# Fitting a Helical Minibinder to a Verruc_Plancto-Restricted Protein

A methionine, with its flexible, sulfur-bearing side chain, sits just past a short loop in our target, the Verruc_Plancto-restricted protein of a Verrucomicrobiota bacterium. The site around it mixes nonpolar and charged residues.

Target sequence: MPDEKFTTAVENIIARDQRYHPDSYDFVQSALIYTQEKIKQTRGKIGHVSGQELLEGIKEYALNEFASMATMVFAEWGITRCEDFAEIVFNMVEEGMLSKTDQDSKEDFRKGFDFYEAFTKPFLPPSKR

Starting binder, 70 residues: MLEELKKEFRRELIQIFKKVSREFNRSYKKLSKDLDEKSKKKLSNIYSRFNEFMIEEGPDLIEEIKELKQ

The predicted pose of the binder on its target:
């Protein structure tokens, strides 16, 4: 259950940027937490998650949560390419929900994964890949 | 009105498909670990046929809701 502070922040974002469904912000927050947990297990300590690390975590988390429906769910949220995740992340940074370093930029998300390769192709039989 | 009911039905169907796809994936992975190689291949085929439906037919079903008339 999102707390009141999180809900208010999302409402503020939606008031000025209507491109993405409110649930997309919940998703990215959960994906970041998922990514932080994985990095902690690897490094033994929580640190800043790079844009590329977050994108890989988003991909993995989406497959766990949505499986073959991932592309359709994201499309309903207004998300069709990795640059859309950058827009969501930076909206959250602007509202103080997330922090970034000077090294973080939206450009990190341009070289992200292809949605068909990530969310469709793995679920098709080998003959249709 | 009808257009609002259609939008609500569409949203509900997407939520149902999302939940079913997630649960099938989880159950598939859990069961697959305990199977011999012949059975893993058979289960993989079953799961693949489900996913083909979700990817190829699911979107069409959802879009056809827009065509419903009074």
């Amino acid at each position: 259950m999102p707390d009141e502070k999180f809900t208010t922040a999302v409402e503020n974002i939606i008031a000025r940027d209507q491109r993405y469904h409110p649930d997309s912000y919940d998703f990215v927050q959960s994906a970041l937490i998922y990514t932080q947990e994985k990095i902690k297990q690897t490094r033994g300590k929580i640190g800043h998650v790079s844009g590329q690390e977050l994108l890989e975590g988003i991909k993995e988390y989406a497959l766990n949560e949505f499986a073959s429906m991932a592309t359709m769910v994201f499309a309903e949220w207004g998300i069709t390419r990795c640059e859309d995740f950058a827009e969501i992340v930076f909206n959250m940074v602007e509202e103080g929900m997330l922090s970034k370093t000077d090294q973080d930029s939206k450009e990190d998300f341009r070289k992200g994964f292809d949605f068909y390769e990530a969310f469709t192709k793995p679920f098709l039989p080998p003959s249709k890949r | 009105m009808l257009e609002e009911l259609k939008k609500e039905f569409r949203r509900e169907l997407i939520q149902i498909f999302k939940k079913v796809s997630r649960e099938f994936n989880r159950s598939y992975k859990k069961l697959s670990k305990d199977l011999d190689e012949k059975s893993k291949k058979k289960l993989s085929n079953i799961y693949s046929r489900f996913n083909e439906f979700m990817i190829e037919e699911g979107p069409d079903l959802i879009e056809e809701i827009k065509e419903l008339k009074q």

That methionine is the target's Met69, and the binder faces the site with two helices. Each step changes the best design so far, the incumbent, and a change is carried forward only if it improves on that design. Every structure and binding effect here comes from computation rather than measurement.

## The helices around the target's Met69

On the binder's second helix, Glu52 touches the target's Pro125 and forms a salt bridge with its Lys128, while binder Met54 rests on target Met69. Had the binder carried E52G/M54L, would it hold the target more firmly? No, less firmly, by prediction. Leu54 still meets Met69, but Gly52 loses the bridge and hardly reaches the target. Glycine may also loosen the helix, though either change could be responsible.

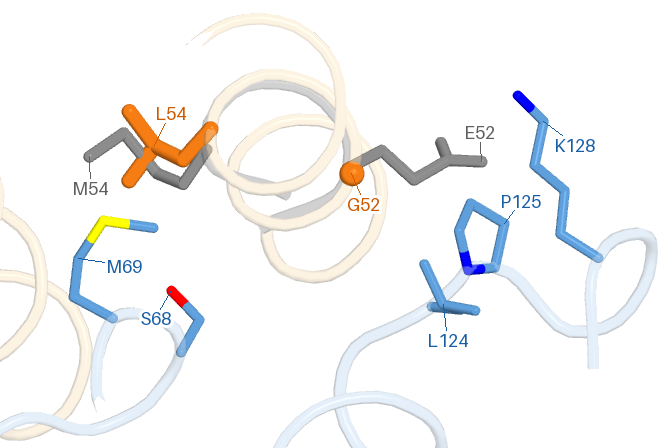
E52G/M54L near target Met69, Pro125 and Lys128, with old side chains gray, new ones orange and target residues blue. Dashes in these pictures mark polar contacts in a single prediction; the description keeps to bonds found in a majority of the models.

On the binder's first helix, Phe17 lies against target Met69, and Arg22 pairs with target Glu65. Does F17K/R22K reduce binding? Yes, predicted binding falls sharply. No reliable bound arrangement emerges, so there are no contacts to read. A plausible cause is the cost of burying lysine's charge against a methionine.

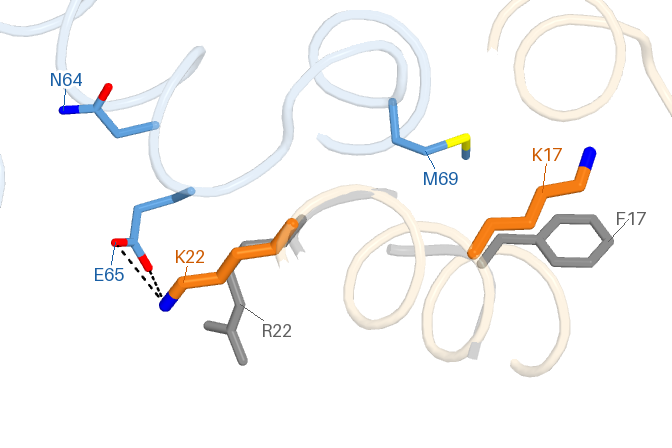
F17K/R22K beside the target's Asn64, Glu65 and Met69.

The binder's Lys18 lies across target Phe66 and Val73, and its Tyr47 meets target Phe123. Does K18E/Y47H bring stronger binding than the incumbent's? No, modelled binding weakens. Glu18 keeps the same neighbors, His47 finds no lasting partner, and binder Arg22 loses its salt bridge. The lost aromatic contact could explain this, as could an acid placed near an already acidic surface.

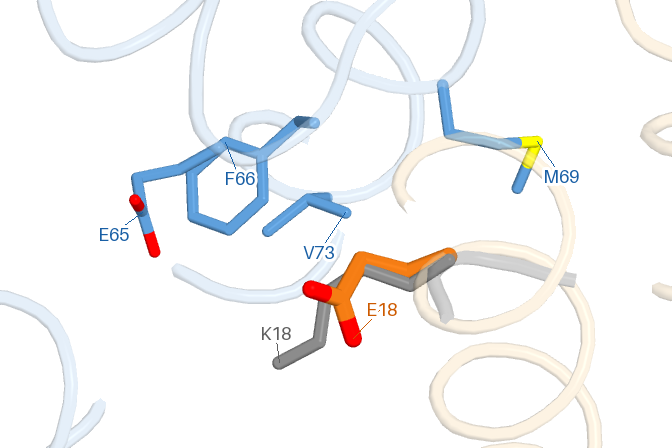
K18E among the target's Glu65, Phe66, Met69 and Val73.

Take binder Lys18 alone, still against target Phe66 and Val73. With K18A, would the binder hold on more firmly? Yes, the prediction is a firmer hold, and this becomes the incumbent. Ala18 only grazes the target, while binder Arg11 now reaches target His21 and forms a salt bridge with target Glu76. Removing a long, charged side chain from a nonpolar patch probably lets the helix settle better.

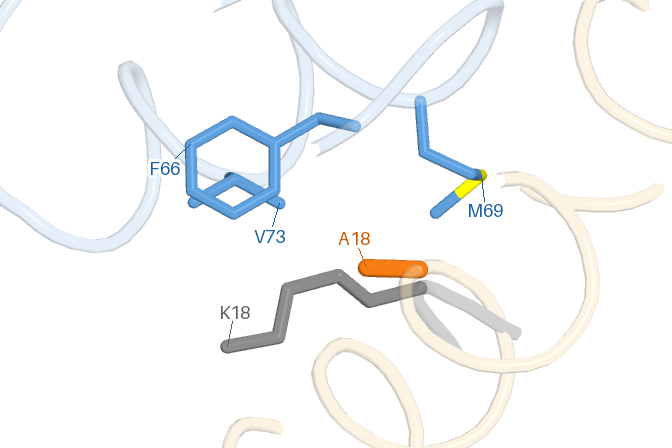
K18A facing the target's Phe66, Met69 and Val73.

Binder Arg22 leans on target Glu65 and pairs with its charge. Does R22K reduce binding? No, predicted binding holds, and the incumbent stays. Lys22 keeps the salt bridge, although binder Asn25 slips off target Ala67. Either positive residue seems to serve, which points to F17K as the trouble in the earlier pair.

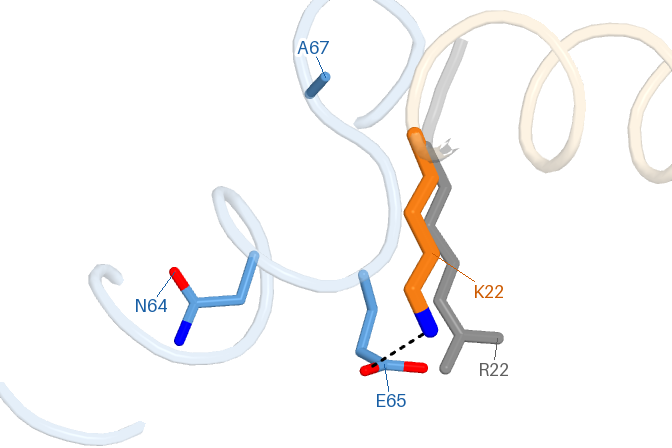
R22K beside the target's Asn64, Glu65 and Ala67.

The binder's Arg11 now touches target His21 and Glu76, and its Phe17 still covers target Met69. Does R11L/F17H strengthen binding? No, computed binding is far weaker. Both new residues keep those neighbors, but Leu11 cannot form the salt bridge, and His17 offers methionine a more polar ring. Either loss may matter.

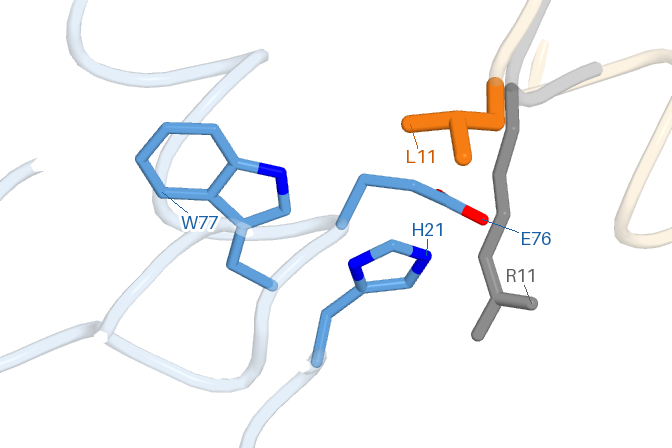
R11L near the target's His21, Glu76 and Trp77.

## Along the target's Ala67, Ser68 and Phe123

Ile55, on the binder's second helix, nestles against target Ser68 and Thr120. Would I55A give a firmer grip? No, the predicted grip is much looser. Ala55 makes no consistent contact, and binder Asn25 leaves target Ala67. Alanine is probably too short to fill the space that isoleucine occupies.

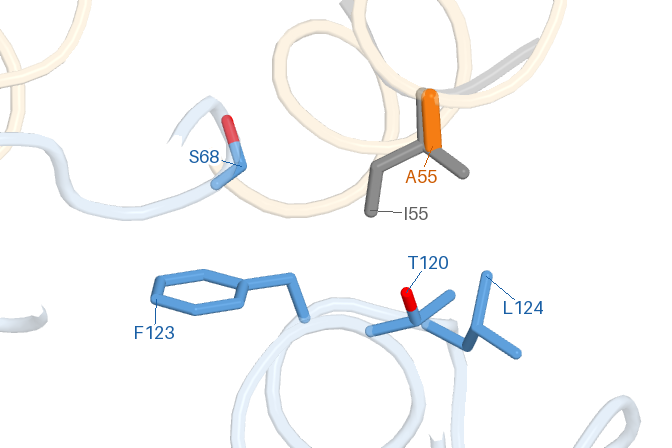
I55A near the target's Ser68, Thr120, Phe123 and Leu124.

Aspartate is closer in size to binder Ile55, which remains between target Ser68 and Thr120. Does I55D reduce binding? Yes, and the modelled loss is large. Asp55 merely brushes Thr120. Together with the alanine result, this suggests that the position needs nonpolar bulk.

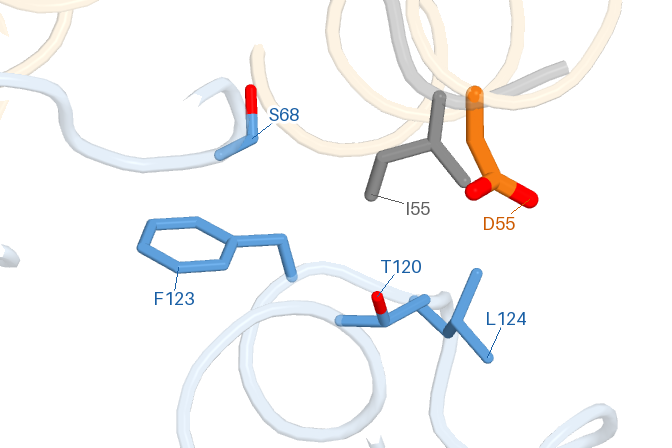
I55D near the target's Ser68, Thr120, Phe123 and Leu124.

In the incumbent, Phe17 sits on target Met69, while Tyr47 only skims target Ala67 and Phe123. Does F17L/Y47F bring stronger binding? No, it is predicted to match the incumbent, so neither change is kept. Leu17 retains the methionine contact, and Phe47 rests against Phe123. Position 17 seems to need nonpolar character more than a ring, although the two changes could offset each other.

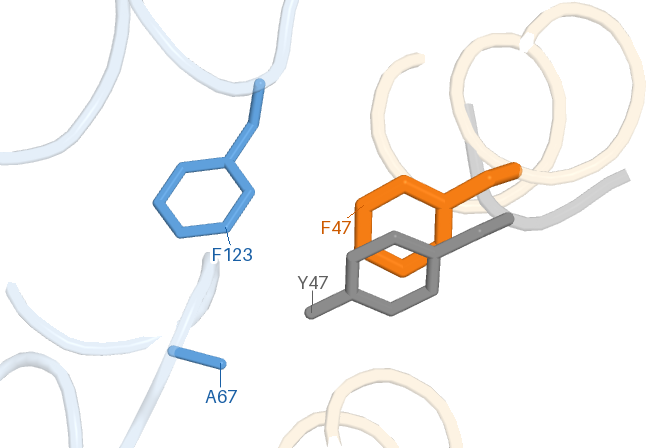
Y47F beside the target's Ala67 and Phe123.

Asn25, on the binder's first helix, touches target Ala67. Had the binder carried N25Q, would it hold more firmly? Yes, more firmly in the model, and Gln25 joins Ala18 in the incumbent. It keeps the Ala67 contact and adds a hydrogen bond to the backbone of target Leu63, though binder Ser21 loses one to target Ser68. The extra methylene likely brings the amide within reach of that backbone.

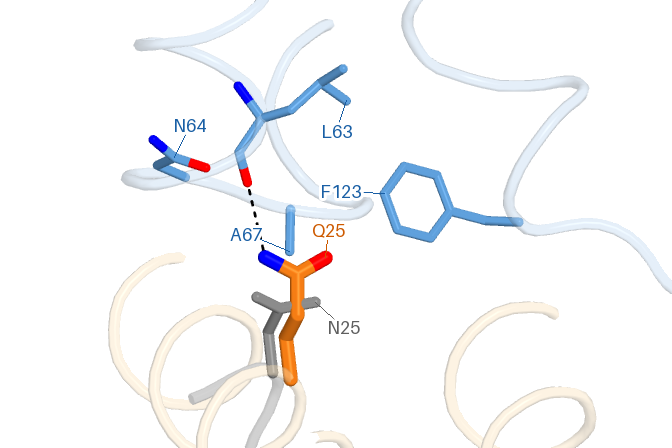
N25Q among the target's Leu63, Asn64, Ala67 and Phe123.

The binder's Arg22 pairs with target Glu65, and its Glu52 touches target Pro125 and pairs with target Lys128. Does R22K/E52L reduce binding? No, computed binding holds, leaving the incumbent in place. Lys22 preserves its salt bridge, and Leu52 lies against Lys128 without one. The charge at position 52 looks dispensable.

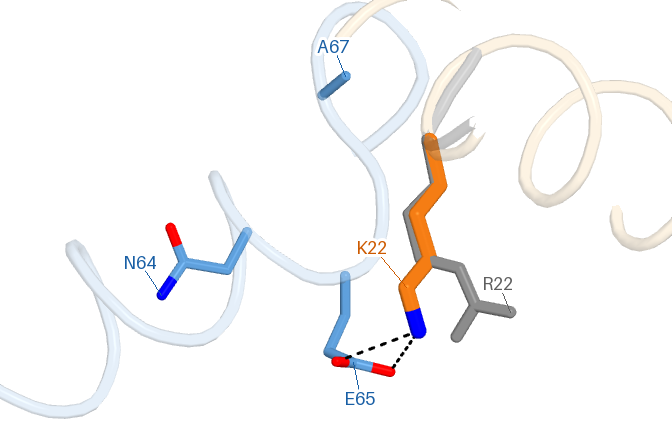
R22K with the target's Asn64, Glu65 and Ala67.

Binder Ser21 now lightly touches the target from Phe66 to Met69, and binder Pro59 meets target Met72. Does S21A/P59E bring stronger binding? Yes, stronger binding is predicted, and both changes enter the incumbent. The new residues keep the old neighbors. Elsewhere, binder Ile55 reaches target Met72, and binder Arg11 trades its salt bridge with target Glu76 for a hydrogen bond to target His21. These contacts do not clearly explain the gain; both replacements favor helix formation, so either might steady the binder.

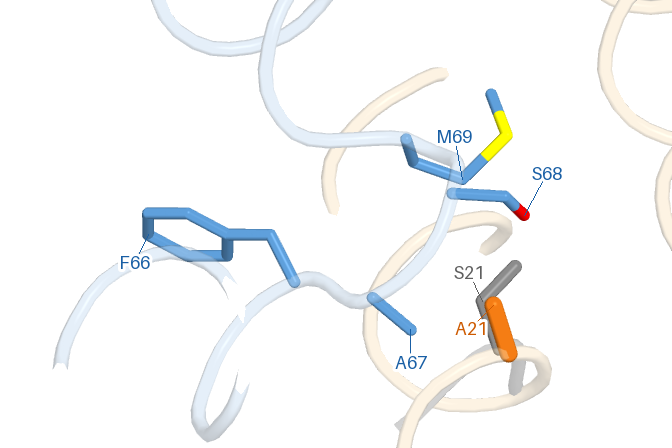
S21A facing the target's Phe66, Ala67, Ser68 and Met69.

## From the target's Glu65 to its Val73

In this new setting, binder Arg22 still pairs with target Glu65. Would R22K now make the hold firmer? No, it is expected to be about as firm as before, and arginine stays. Lys22 again supplies the salt bridge, suggesting that the two side chains are interchangeable here. Binder Glu56 loses its bridge to target Lys128 at no evident cost.

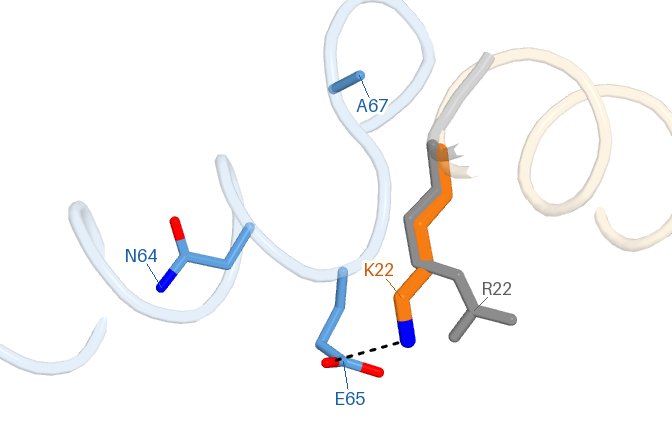
R22K next to the target's Asn64, Glu65 and Ala67.

The binder's Ala21 skims the target's Ala67–Ser68 loop, and its Gln25 bonds to the backbone of target Leu63. Does A21L/Q25F reduce binding? Yes, predicted binding drops steeply. Leu21 meets target Met69 and Phe25 meets target Phe123, but the backbone hydrogen bond is gone and contacts shift along both binder helices. Crowding at the loop, the lost bond, or both may be to blame.

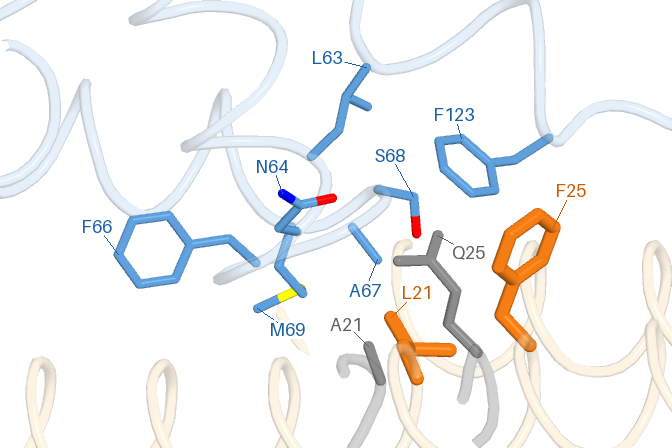
A21L/Q25F among the target's Leu63, Ala67, Ser68, Met69 and Phe123.

Ile14, on the binder's first helix, rests on target Met72 and Val73. Does I14M bind more strongly than the incumbent? No, the two are computed to bind about equally, so isoleucine remains. Met14 keeps those partners and also reaches target Met69 and Glu76, while binder Ala18 loses touch with Met69. The longer chain seems to rearrange the packing without improving it.

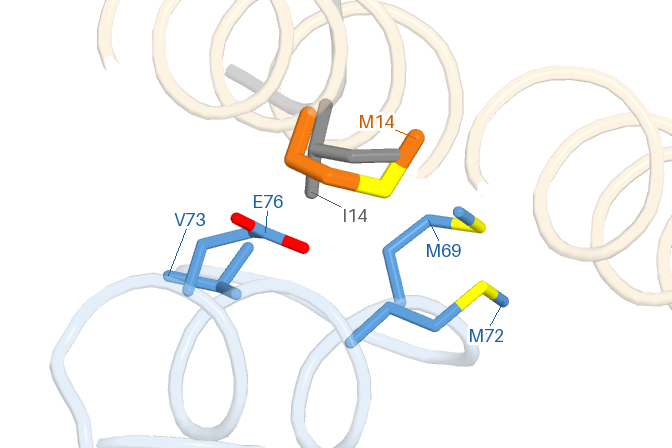
I14M against the target's Met69, Met72, Val73 and Glu76.

Return to binder Ala21, just touching the target from Phe66 to Met69. With A21Y alone, would the binder hold on more firmly? No, far less firmly by prediction. The binder cannot be placed on the target with any confidence. A tyrosine probably has no room where the helix passes the loop, which fits the result with leucine and the tolerance of serine and alanine.

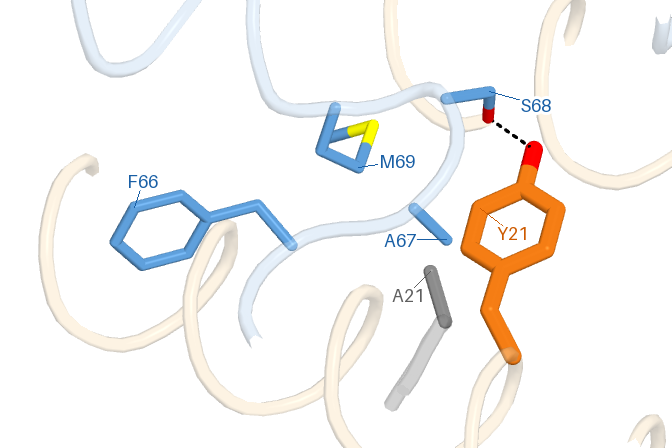
A21Y at the target's Phe66, Ala67, Ser68 and Met69.

## The charged edges at the target's Lys128 and Glu76

Binder Glu52 lies against target Pro125 and pairs with target Lys128. Does E52L by itself reduce binding? No, modelled binding holds, and the incumbent is unchanged. Leu52 touches both residues, although the salt bridges from binder positions 52 and 56 disappear. Compared with the earlier glycine, leucine may preserve what matters, either packing or helix stability.

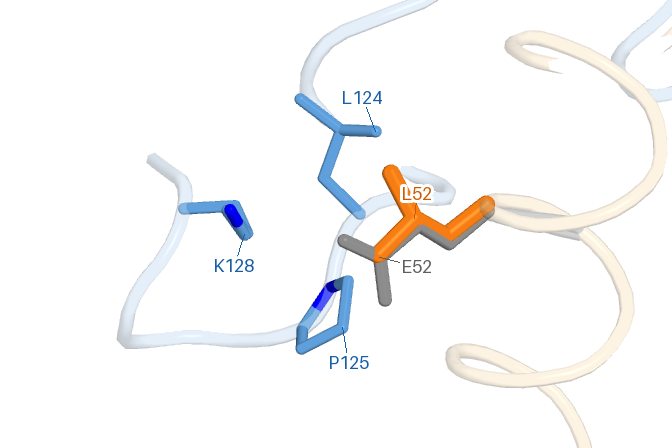
E52L beside the target's Leu124, Pro125 and Lys128.

One turn along, binder Glu56 also forms a salt bridge with target Lys128. Does E56A bring stronger binding? No, predicted binding matches the incumbent's, and glutamate stays. Ala56 has no regular contact with the target. The bridge apparently contributes little, as is common when water competes for the charges.

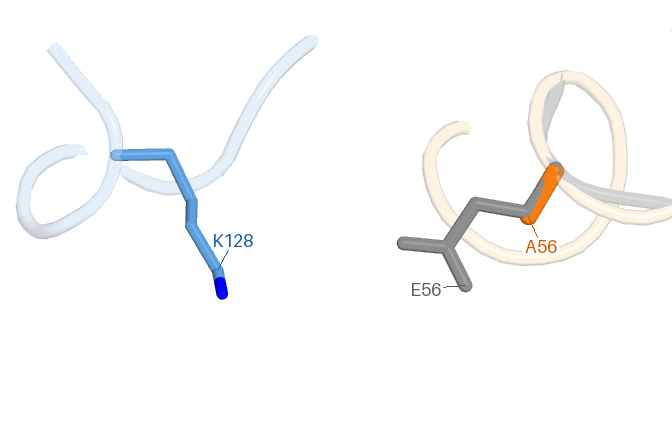
E56A near the target's Lys128.

The binder's Arg11 hydrogen-bonds to target His21 and touches target Glu76, while its Ile14 covers target Met72 and Val73. Had the binder carried R11I/I14K, would it grip more firmly? No, the computed grip is far weaker. Ile11 keeps its neighbors but loses the hydrogen bond. Lys14 gains a salt bridge to Glu76 and a hydrogen bond to the Met72 backbone. These may not repay the cost of a charge on a nonpolar patch, though losing Arg11 could equally explain the result.

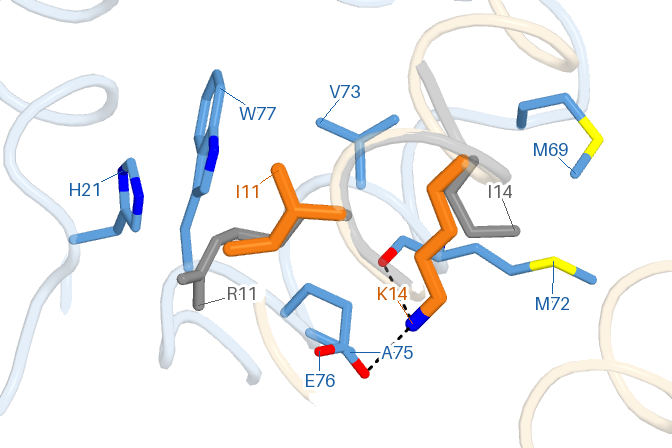
R11I/I14K among the target's His21, Met72, Val73 and Glu76.

## The whole interface

The best design carries K18A/S21A/N25Q/P59E. It is predicted to bind far better than the starting design, and its interface is modelled with confidence.

Final sequence: MLEELKKEFRRELIQIFAKVAREFQRSYKKLSKDLDEKSKKKLSNIYSRFNEFMIEEGEDLIEEIKELKQ

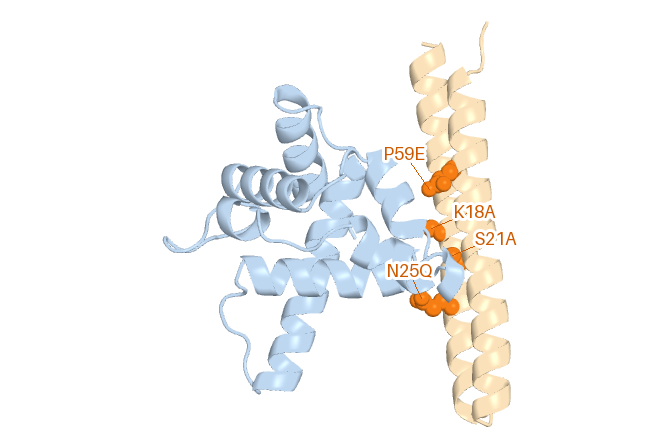
The final complex, with the target pale blue, the binder pale orange and the side chains changed by K18A/S21A/N25Q/P59E as orange spheres.

So what does this target want from a binder? The predictions favor nonpolar side chains over its methionines: phenylalanine or perhaps leucine at binder position 17 against target Met69, isoleucine or methionine at 14 against target Met72 and Val73, and isoleucine at 55 by target Ser68 and Met72. They favor small residues at binder positions 18 and 21, where the first helix passes target Phe66 and the adjoining loop, and glutamine at 25 to reach the backbone of target Leu63.

At the edges, they accept arginine or lysine at binder position 22, opposite target Glu65, and place little value on salt bridges to target Lys128. They support keeping the binder's Arg11 and Glu59, although neither position is tested alone. They argue against bulk at 21, alanine or aspartate at 55 and lysine at 18. Less certainly, since these changes come in pairs, they also disfavor glycine at 52, lysine at 14, and polar or charged residues at 17.